The surface that this antibody Fv covers on its target, an anti-sigma factor antagonist from Desulfovibrionaceae, is formed by helices and their adjoining loops. Much of it is hydrophobic, but the loops also present an aspartate and a lysine to the binder. The structures described here are computed, as is every verdict on binding, and none comes from experiment.

Target sequence: MILSHERVGDFVILRVGESRVDATNSSELQEHVSSLVSKGGRSFVLDLSAVLFMDSCGLAGLIPITNCMPKDGRLLIAGLHPKVEQIFKLTKLNTIFNIYPSVGEALKS

Starting design: VH: QITLKESGPTLVKPTQTLTLTCTFSGFSISKVYIFVSWIRQPPGKALEWLASIDANDEKAYNPSLKSRLTVTKDTSKNQVVLTMTNMDPVDTATYYCARIYLLTADYWGQGTLVTVSS VL: DIQMTQSPSSLSTSVGDRVTITCRASQDIDLLLAWYQQKPGKAPKLLIYDATKLHSGVASRFSGSGSGTDFTFTISSLQPEDVATYFCQQTLSEPRTFGQGTKLEIK

This is the structural model for those sequences.
């Protein structure tokens, strides 16, 4: 999975450089977040703005990420395309993740 | 070792209210992306989705049956209860409860046949 | 309500044959379709989710394809234990409707 990260204030912005997130690549997100937490990351913005498609397995890969967050840390989701946002709503994962229209909006929270 | 089991009466008279209990183990409905649905199947016919309930007590009902259905839960007992009023012989079916995970029913109870007749 | 139309309603074929079952949605449901197997007297069992993805523990001879309104379920080489009724279900909107089913038998 193509991933990049950048520190902005108290947040680490994790950008997904893939257009598709599914069973073949979704476990890597947890691995990267866990690594960044071990290096002092506490709050994260997951930038999904390049992602055009996500299936149920891709979504399932996001659930374990909440378990590797520091106790006082936050995980924010940004930049969902309408089709991806639809699957979040249908699965009700939109109710357990903090979702923002953009990284900029997420950083103002 | 996820299991679900339906329990309740197997014979009901027309106009009576049916109450079925789904008792489950190996999971909880404390997370909104894991929930329980009720589905029925008349003998030799298609499956029909009836109702669902999630961790936040948000409920959904089949619109054609909404006025007759109530779904509730008891999280401490790992139970979900379906109530269906004004039963009719056409409601004779096997009633299932199922776990819904990310849109699909990945575990089902064995079902209970409910016969509605005088 | 989104209607799901399966065909054929029944199918009889030989062990080792390729089996194809189709499901059509009354409107575009993208990939939001599941396939279930139901053996006589048993509860349905999930085989395929998101139109093409095998559920855990499901044999690789089962597959799904399609998107939008037209979907296909395939058994590449029929086995005796595959005698069952097969259902599609749309998972886009409530009520999450099922197809009428296809009864599969061995000659």
């Amino acid at each position: 999975m193509i991933l990049s990260h950048e520190r902005v204030g108290d947040f680490v912005i994790l950008r997904v450089g893939e257009s598709r997130v599914d069973a073949t690549n979704s476990s890597e997100l947890q691995e990267h977040v866990s690594s960044l937490v071990s290096k002092g990351g506490r709050s994260f913005v997951l930038d999904l703005s390049a992602v055009l498609f996500m299936d149920s397995c891709g979504l399932a890969g996001l659930i374990p990420i909440t378990n590797c967050m520091p106790k006082d840390g936050r995980l924010l989701i940004a930049g969902l395309h309408p089709k991806v946002e639809q699957i979040f709503k249908l699965t009700k994962l939109n109710t357990i993740f903090n979702i923002y229209p953009s990284v900029g909006e997420a950083l103002k929270s | 070792q996820i299991t679900l089991k339906e329990s309740g009466p197997t014979l009901v008279k027309p106009t009576q209210t049916l109450t079925l209990t789904c008792t489950f183990s190996g999971f909880s409905i404390s997370k909104v992306y894991i929930f329980v649905s009720w589905i029925r199947q008349p003998p030799g016919k298609a499956l029909e989705w009836l109702a669902s309930i999630d961790a936040n007590d948000e409920k959904a009902y089949n619109p054609s049956l909404k006025s007759r259905l109530t779904v509730t839960k008891d999280t401490s007992k790992n139970q979900v209860v379906l109530t269906m009023t004004n039963m009719d012989p056409v409601d004779t079916a096997t009633y299932y409860c199922a776990r819904i995970y990310l849109l699909t029913a990945d575990y089902w109870g064995q079902g209970t046949l409910v016969t509605v007749s005088s | 309500d989104i209607q799901m139309t399966q065909s054929p309603s029944s199918l009889s074929t030989s062990v080792g044959d390729r089996v194809t079952i189709t499901c059509r949605a009354s409107q575009d449901i993208d990939l939001l379709l599941a396939w279930y197997q139901q053996k006589p007297g048993k509860a349905p069992k999930l085989l395929i989710y998101d139109a093409t993805k095998l559920h855990s523990g499901v044999a690789s001879r089962f597959s799904g394809s399609g998107s939008g309104t037209d979907f296909t379920f395939t058994i590449s080489s029929l086995q005796p234990e595959d005698v069952a009724t097969y259902f599609c279900q749309q998972t886009l909107s409530e009520p999450r409707t099922f197809g009428q089913g296809t009864k599969l038998e061995i000659k």

Numbering is sequential along each chain and follows no antibody scheme. Binder residues are marked VH or VL, and unmarked residues belong to the target.

In the starting model, VH Y33, VH L102 and VH L103 cover a helical patch that includes A60, I63, L90, T91, L93 and I96, while VH D54 forms a salt bridge with K92. The light chain meets the stretch from F53 to C57, where a loop runs into a helix. Each design is compared with the baseline, the best design so far, which is initially this starting Fv.

The first change is VH Y33→R, in CDR-H1, where the tyrosine rests against I63, L93 and I96. Predicted binding is greatly reduced, and no reliable model of the complex emerges. The likely reason is that these aliphatic side chains suit an aromatic ring but offer nothing to compensate a buried positive charge.

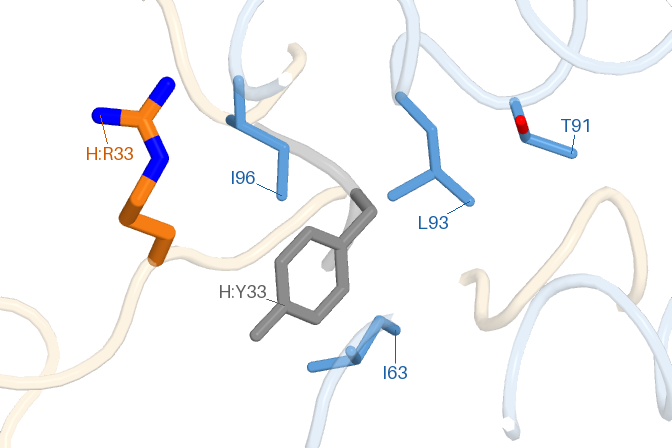
VH Y33→R is laid onto the baseline pose near I63, L93 and I96, with the old side chain gray, the new one orange and target residues blue. Only one of the repeated predictions is pictured each time, with dashes for its possible hydrogen bonds; the text counts only contacts that most of the models share.

The next design combines VH V32→K + VH L103→Y + VL D30→G. The valine grazes K92, T95 and I96, the CDR-H3 leucine lies against L90 and T91, and the aspartate just reaches K83. This combination underperforms in silico by a wide margin and cannot be placed with confidence. A lysine near K92 may be repelled, or the tyrosine may crowd the helix, but the effects cannot be separated.

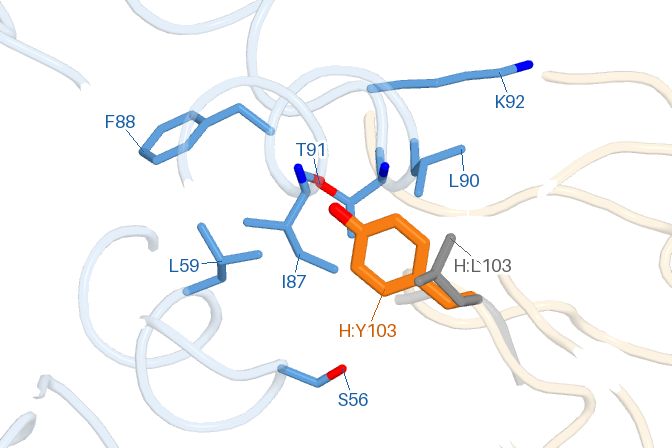
VH L103→Y is laid onto the baseline pose among S56, I87, L90 and T91.

VH L102→W enlarges a CDR-H3 residue that contacts S56, A60 and T91. Predicted binding is reduced. With no trustworthy pose there are no new contacts to read, though a rigid indole may be too bulky for the space between these helical residues.

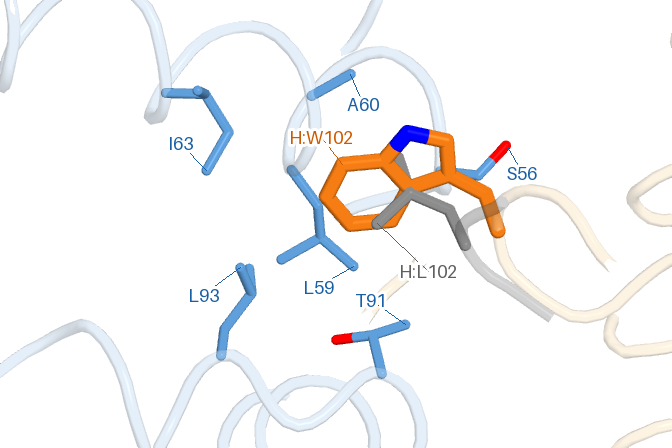
VH L102→W is shown with S56, L59, A60, T91 and L93.

In CDR-L1, VL L31→F replaces a leucine that leans on F53. The design outperforms the starting Fv in silico and becomes the baseline. The phenylalanine keeps F53 and also reaches D55 and I87. Nearby, VL D50 settles against S56, while VL K53 loses its salt bridge to D55. A broad, flat ring probably spans the gap between the target's loop and helix better than leucine does.

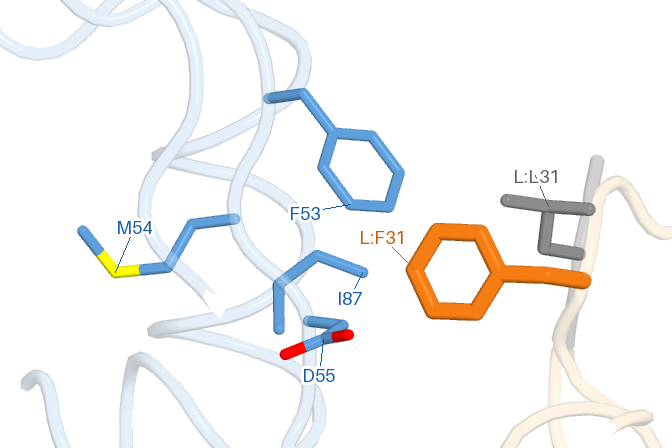
VL L31→F is shown with F53, M54, D55 and I87.

VH E58→D + VL F31→M + VL L92→W exchanges that ring, shortens a CDR-H2 glutamate paired with K92, and enlarges a CDR-L3 leucine that brushes Q86 and L90. Predicted binding is sharply reduced, and the pose is uncertain. Loss of the ring's contacts or crowding by the tryptophan could each contribute.

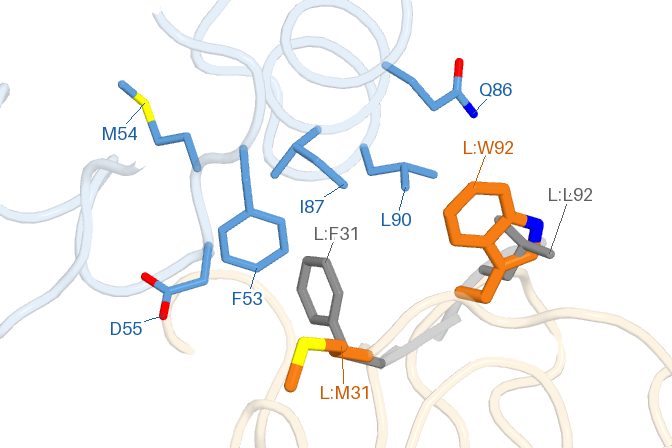
VL F31→M and VL L92→W appear beside F53, D55, Q86, I87 and L90.

Another design makes VH Y33→F + VH L102→Y + VL F31→I. In the baseline, the first position covers I63, L93 and I96, the second S56, A60 and T91, and the third F53, D55 and I87. The result underperforms in silico. VH Y102 adds L59, L93 and a backbone hydrogen bond to S56, VH V32 meets K92, and VL K53 regains its salt bridge. However, VH F33 retains only I63 and VL I31 only F53, and these losses plausibly outweigh the gains.

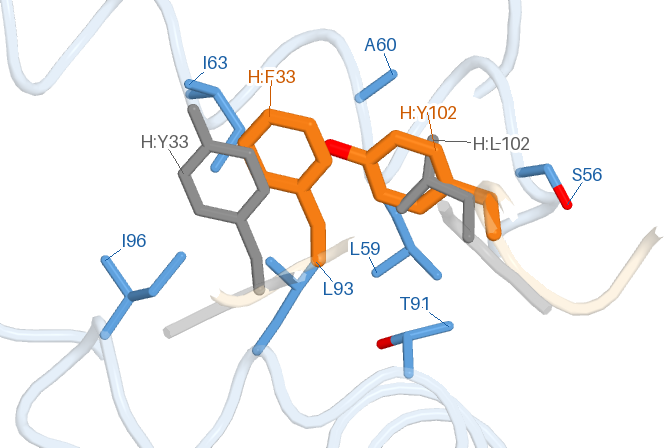
VH L102→Y and VH Y33→F are shown with S56, L59, I63, L93 and I96.

VH F35→Y + VL F31→W + VL D50→Y alters a CDR-H1 ring lying against K92, the ring over F53, D55 and I87, and a CDR-L2 aspartate that hydrogen-bonds to S56. A large reduction in predicted binding follows, with no dependable pose. Larger aromatics at both light-chain positions may overfill the space around D55 and S56, and the carboxylate is gone as well, but no single change can be blamed.

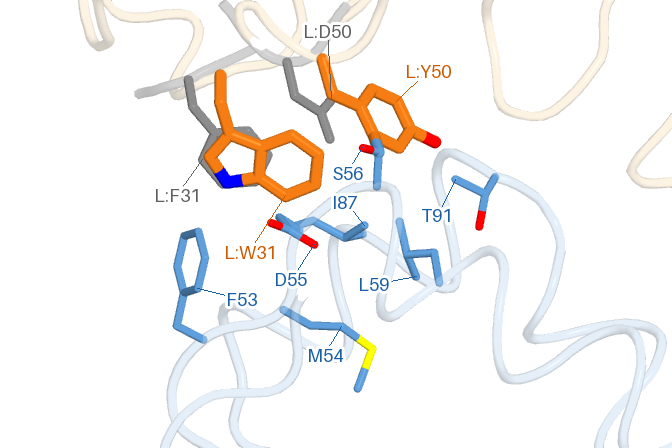
VL F31→W and VL D50→Y are drawn with F53, D55, S56 and I87.

With VH Y33→Q + VL F31→V + VL K53→M, the changes fall on the tyrosine over I63, L93 and I96, the phenylalanine over F53, D55 and I87, and a lysine in marginal contact with D55. The design underperforms the baseline in silico. The glutamine keeps only I63, the valine keeps only F53, and the methionine skims A23 and D55. New contacts elsewhere (VH L102 with L93, VH L103 with I87, VL D50 with D55) apparently do not make up for the missing rings.

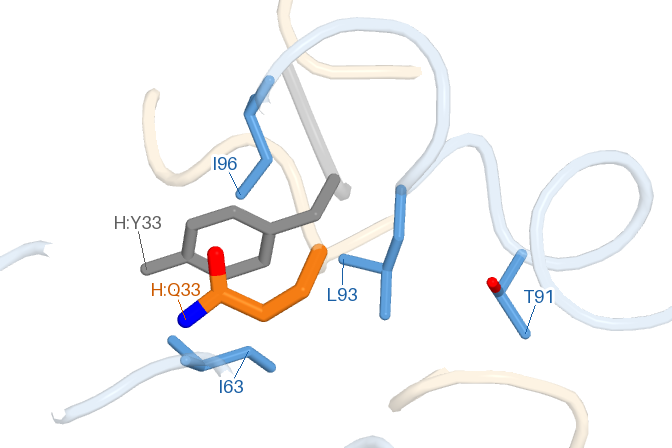
VH Y33→Q is shown with I63, T91, L93 and I96.

VL D50→S removes an aspartate that hydrogen-bonds to both the side chain and the backbone of S56, yet sits close to the like charge of D55. Predicted binding is reduced. The serine makes only glancing contact with D55 and S56, and the hydrogen bonds disappear. Carboxylates are good acceptors for the exposed backbone amides at the start of a helix, and that benefit seems to exceed the cost of repulsion here.

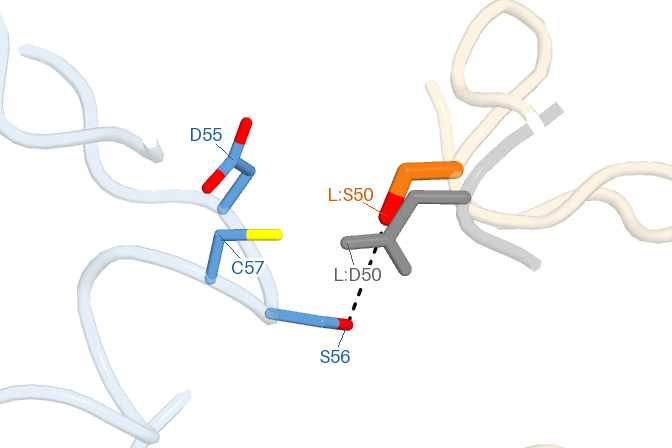
VL D50→S appears next to D55, S56 and C57.

In VH E58→D + VH I100→V + VL K53→L, the original glutamate pairs with K92, the CDR-H3 isoleucine has no persistent target contact, and the CDR-L2 lysine scarcely reaches D55. Predicted binding is improved, and all three changes pass into the baseline. VH D58 preserves the salt bridge, VH V100 still lacks a steady contact, and VL L53 rests against D55. VH V32 replaces VH F35 against K92, and VL D50 sits less snugly on S56 while keeping its hydrogen bonds. Closer packing at D55 or a less flexible partner for K92 might explain the gain, but neither is isolated.

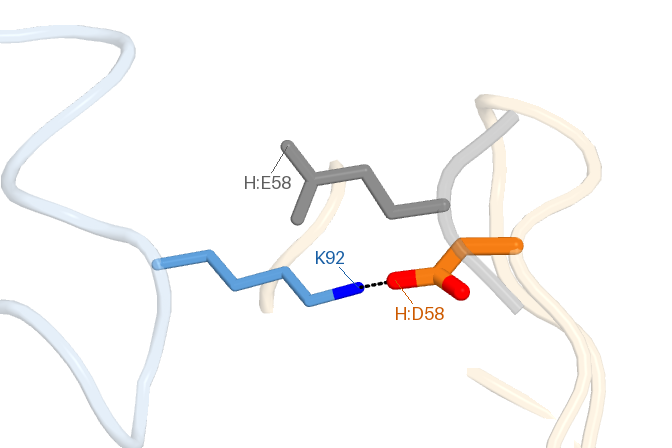
VH E58→D is shown with K92.

VL F31→S puts a small polar side chain where the ring meets F53, D55 and I87. In silico, it underperforms the new baseline severely. The serine holds no lasting contact with the target, and VH V32 also loses K92. Because this change is made alone, it strongly suggests that hydrophobic coverage of F53 and I87 matters.

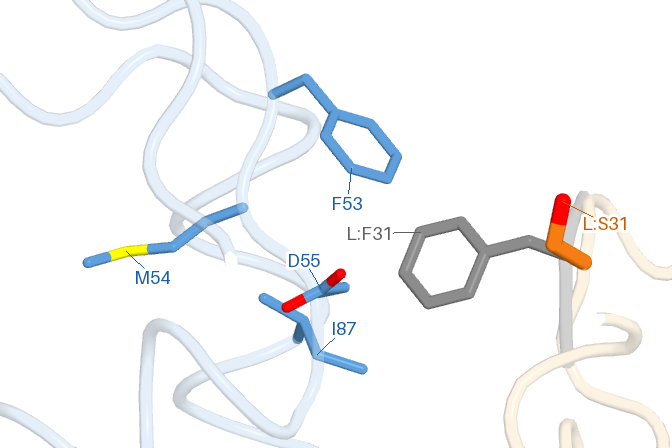
VL F31→S is drawn with F53, M54, D55 and I87.

VH Y101→W concerns a CDR-H3 tyrosine that lightly touches A60 and I63. Predicted binding is essentially unchanged, so the baseline keeps tyrosine. The tryptophan lies more firmly on A60, but this probably peripheral contact seems to add little.

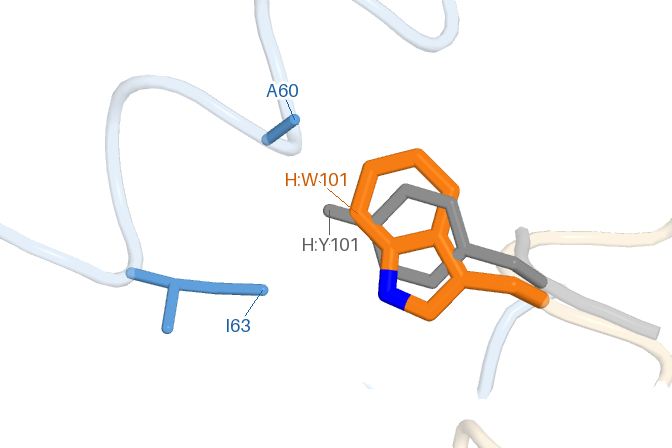
VH Y101→W appears beside A60 and I63.

VL F31→M, now on its own, replaces the ring over F53, D55 and I87 with a flexible hydrophobic chain. This design underperforms in silico. The methionine finds no stable contact, which suggests that the site depends on shape and rigidity as well as hydrophobicity.

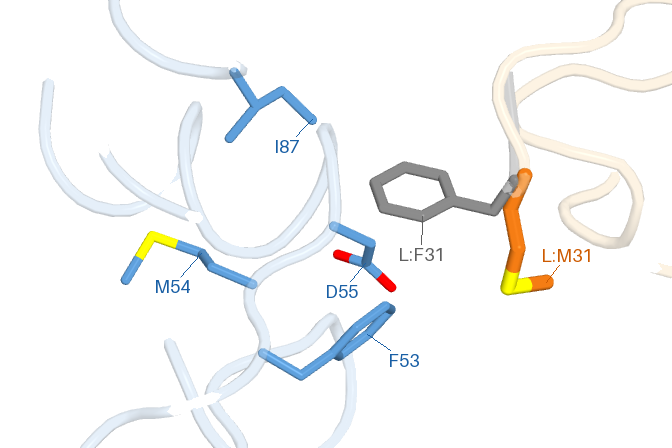
VL F31→M is shown among F53, M54, D55 and I87.

VL T52→Y changes a CDR-L2 threonine that makes no consistent contact with the target. Predicted binding is improved, and the tyrosine joins the baseline. It lies against D55 and hydrogen-bonds to it, while VL L53 takes over contact with C57 from the framework residue VL Y49. Tyrosine probably has the reach that threonine lacks, offering the carboxylate a neutral hydrogen-bond donor.

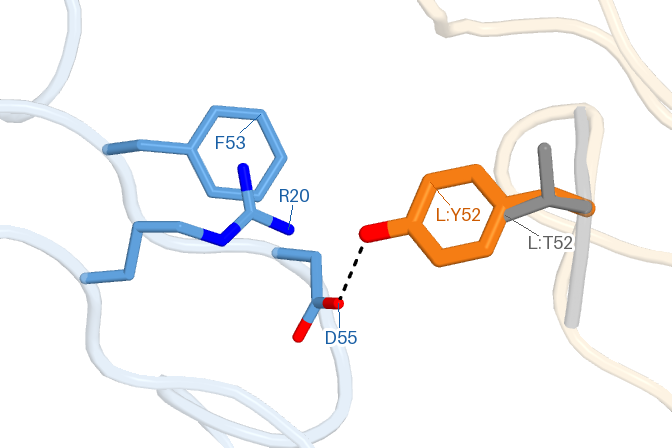
VL T52→Y is shown with R20, F53 and D55.

VH Y101→F + VH L103→W + VL L53→H replaces the tyrosine at the fringe of A60 and I63, the leucine on L90 and T91, and the leucine on D55 and C57. The design underperforms markedly in silico. The phenylalanine meets A60 as VH L102 loses it. The tryptophan keeps L90 and T91, adds D55, S56, L59 and I87, and hydrogen-bonds to S56. The histidine hydrogen-bonds to D55 and shares C57 with VL Y49. These richer contacts do not explain the outcome, although strain from fitting the indole is one possibility.

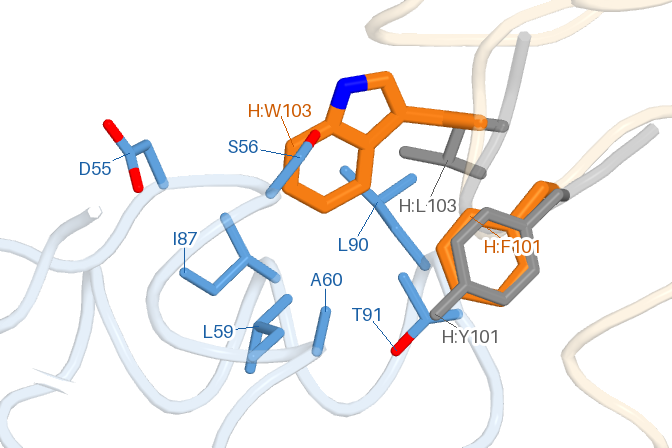
VH L103→W and VH Y101→F are drawn with S56, L59, A60, I87, L90 and T91.

VL F31→L returns the position facing F53, D55 and I87 to its starting residue. Predicted binding is reduced. The leucine touches only F53, and VH L102 loses A60, although VH V32 gains T95 and VL D50 is no longer close to the charge of D55. The ring's greater reach thus appears to remain useful alongside the altered CDR-L2.

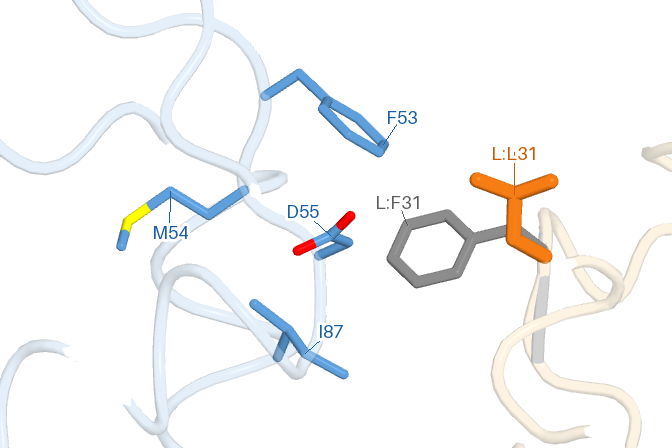
VL F31→L appears with F53, M54, D55 and I87.

The best design overall carries VH E58→D + VH I100→V + VL L31→F + VL T52→Y + VL K53→L. Its interface is modelled with confidence, and its predicted binding is greatly improved over that of the starting Fv.

Final design: VH: QITLKESGPTLVKPTQTLTLTCTFSGFSISKVYIFVSWIRQPPGKALEWLASIDANDDKAYNPSLKSRLTVTKDTSKNQVVLTMTNMDPVDTATYYCARVYLLTADYWGQGTLVTVSS VL: DIQMTQSPSSLSTSVGDRVTITCRASQDIDFLLAWYQQKPGKAPKLLIYDAYLLHSGVASRFSGSGSGTDFTFTISSLQPEDVATYFCQQTLSEPRTFGQGTKLEIK

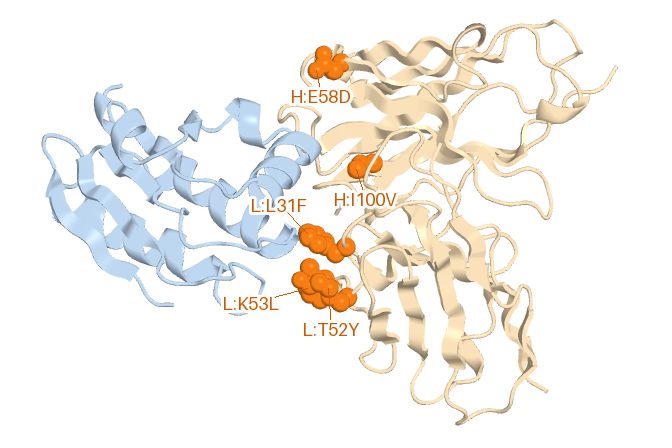
The final complex is shown with the target pale blue, the binder pale orange and the side chains that differ from the start as orange spheres.

Against this target, the predictions favor well-fitted hydrophobic side chains flanked by specific polar partners. The clearest preference is for phenylalanine at VL 31, bridging F53, D55 and I87, where leucine, methionine and especially serine each do worse. On the helices, the favored set is VH Y33 over I63, L93 and I96, with VH L102 and VH L103 over A60, L90 and T91. VL L32 and VL L92 extend this cover at I87 and L90.

Around D55 and S56, the models favor a hydrogen-bond acceptor, aspartate, at VL 50 and a long donor, tyrosine, at VL 52. VL L53 covers D55 and C57, and VH D54 and VH D58 pair with K92, though the changes at VL 53 and VH 58 are supported only as part of a group. VH 101 tolerates tryptophan without benefit. The predictions argue against arginine at VH 33, tryptophan at VH 102 and loss of the VL 50 carboxylate. Less certainly, since other changes accompany them, they also disfavor large aromatics at VH 103, even when such a residue touches more of the target.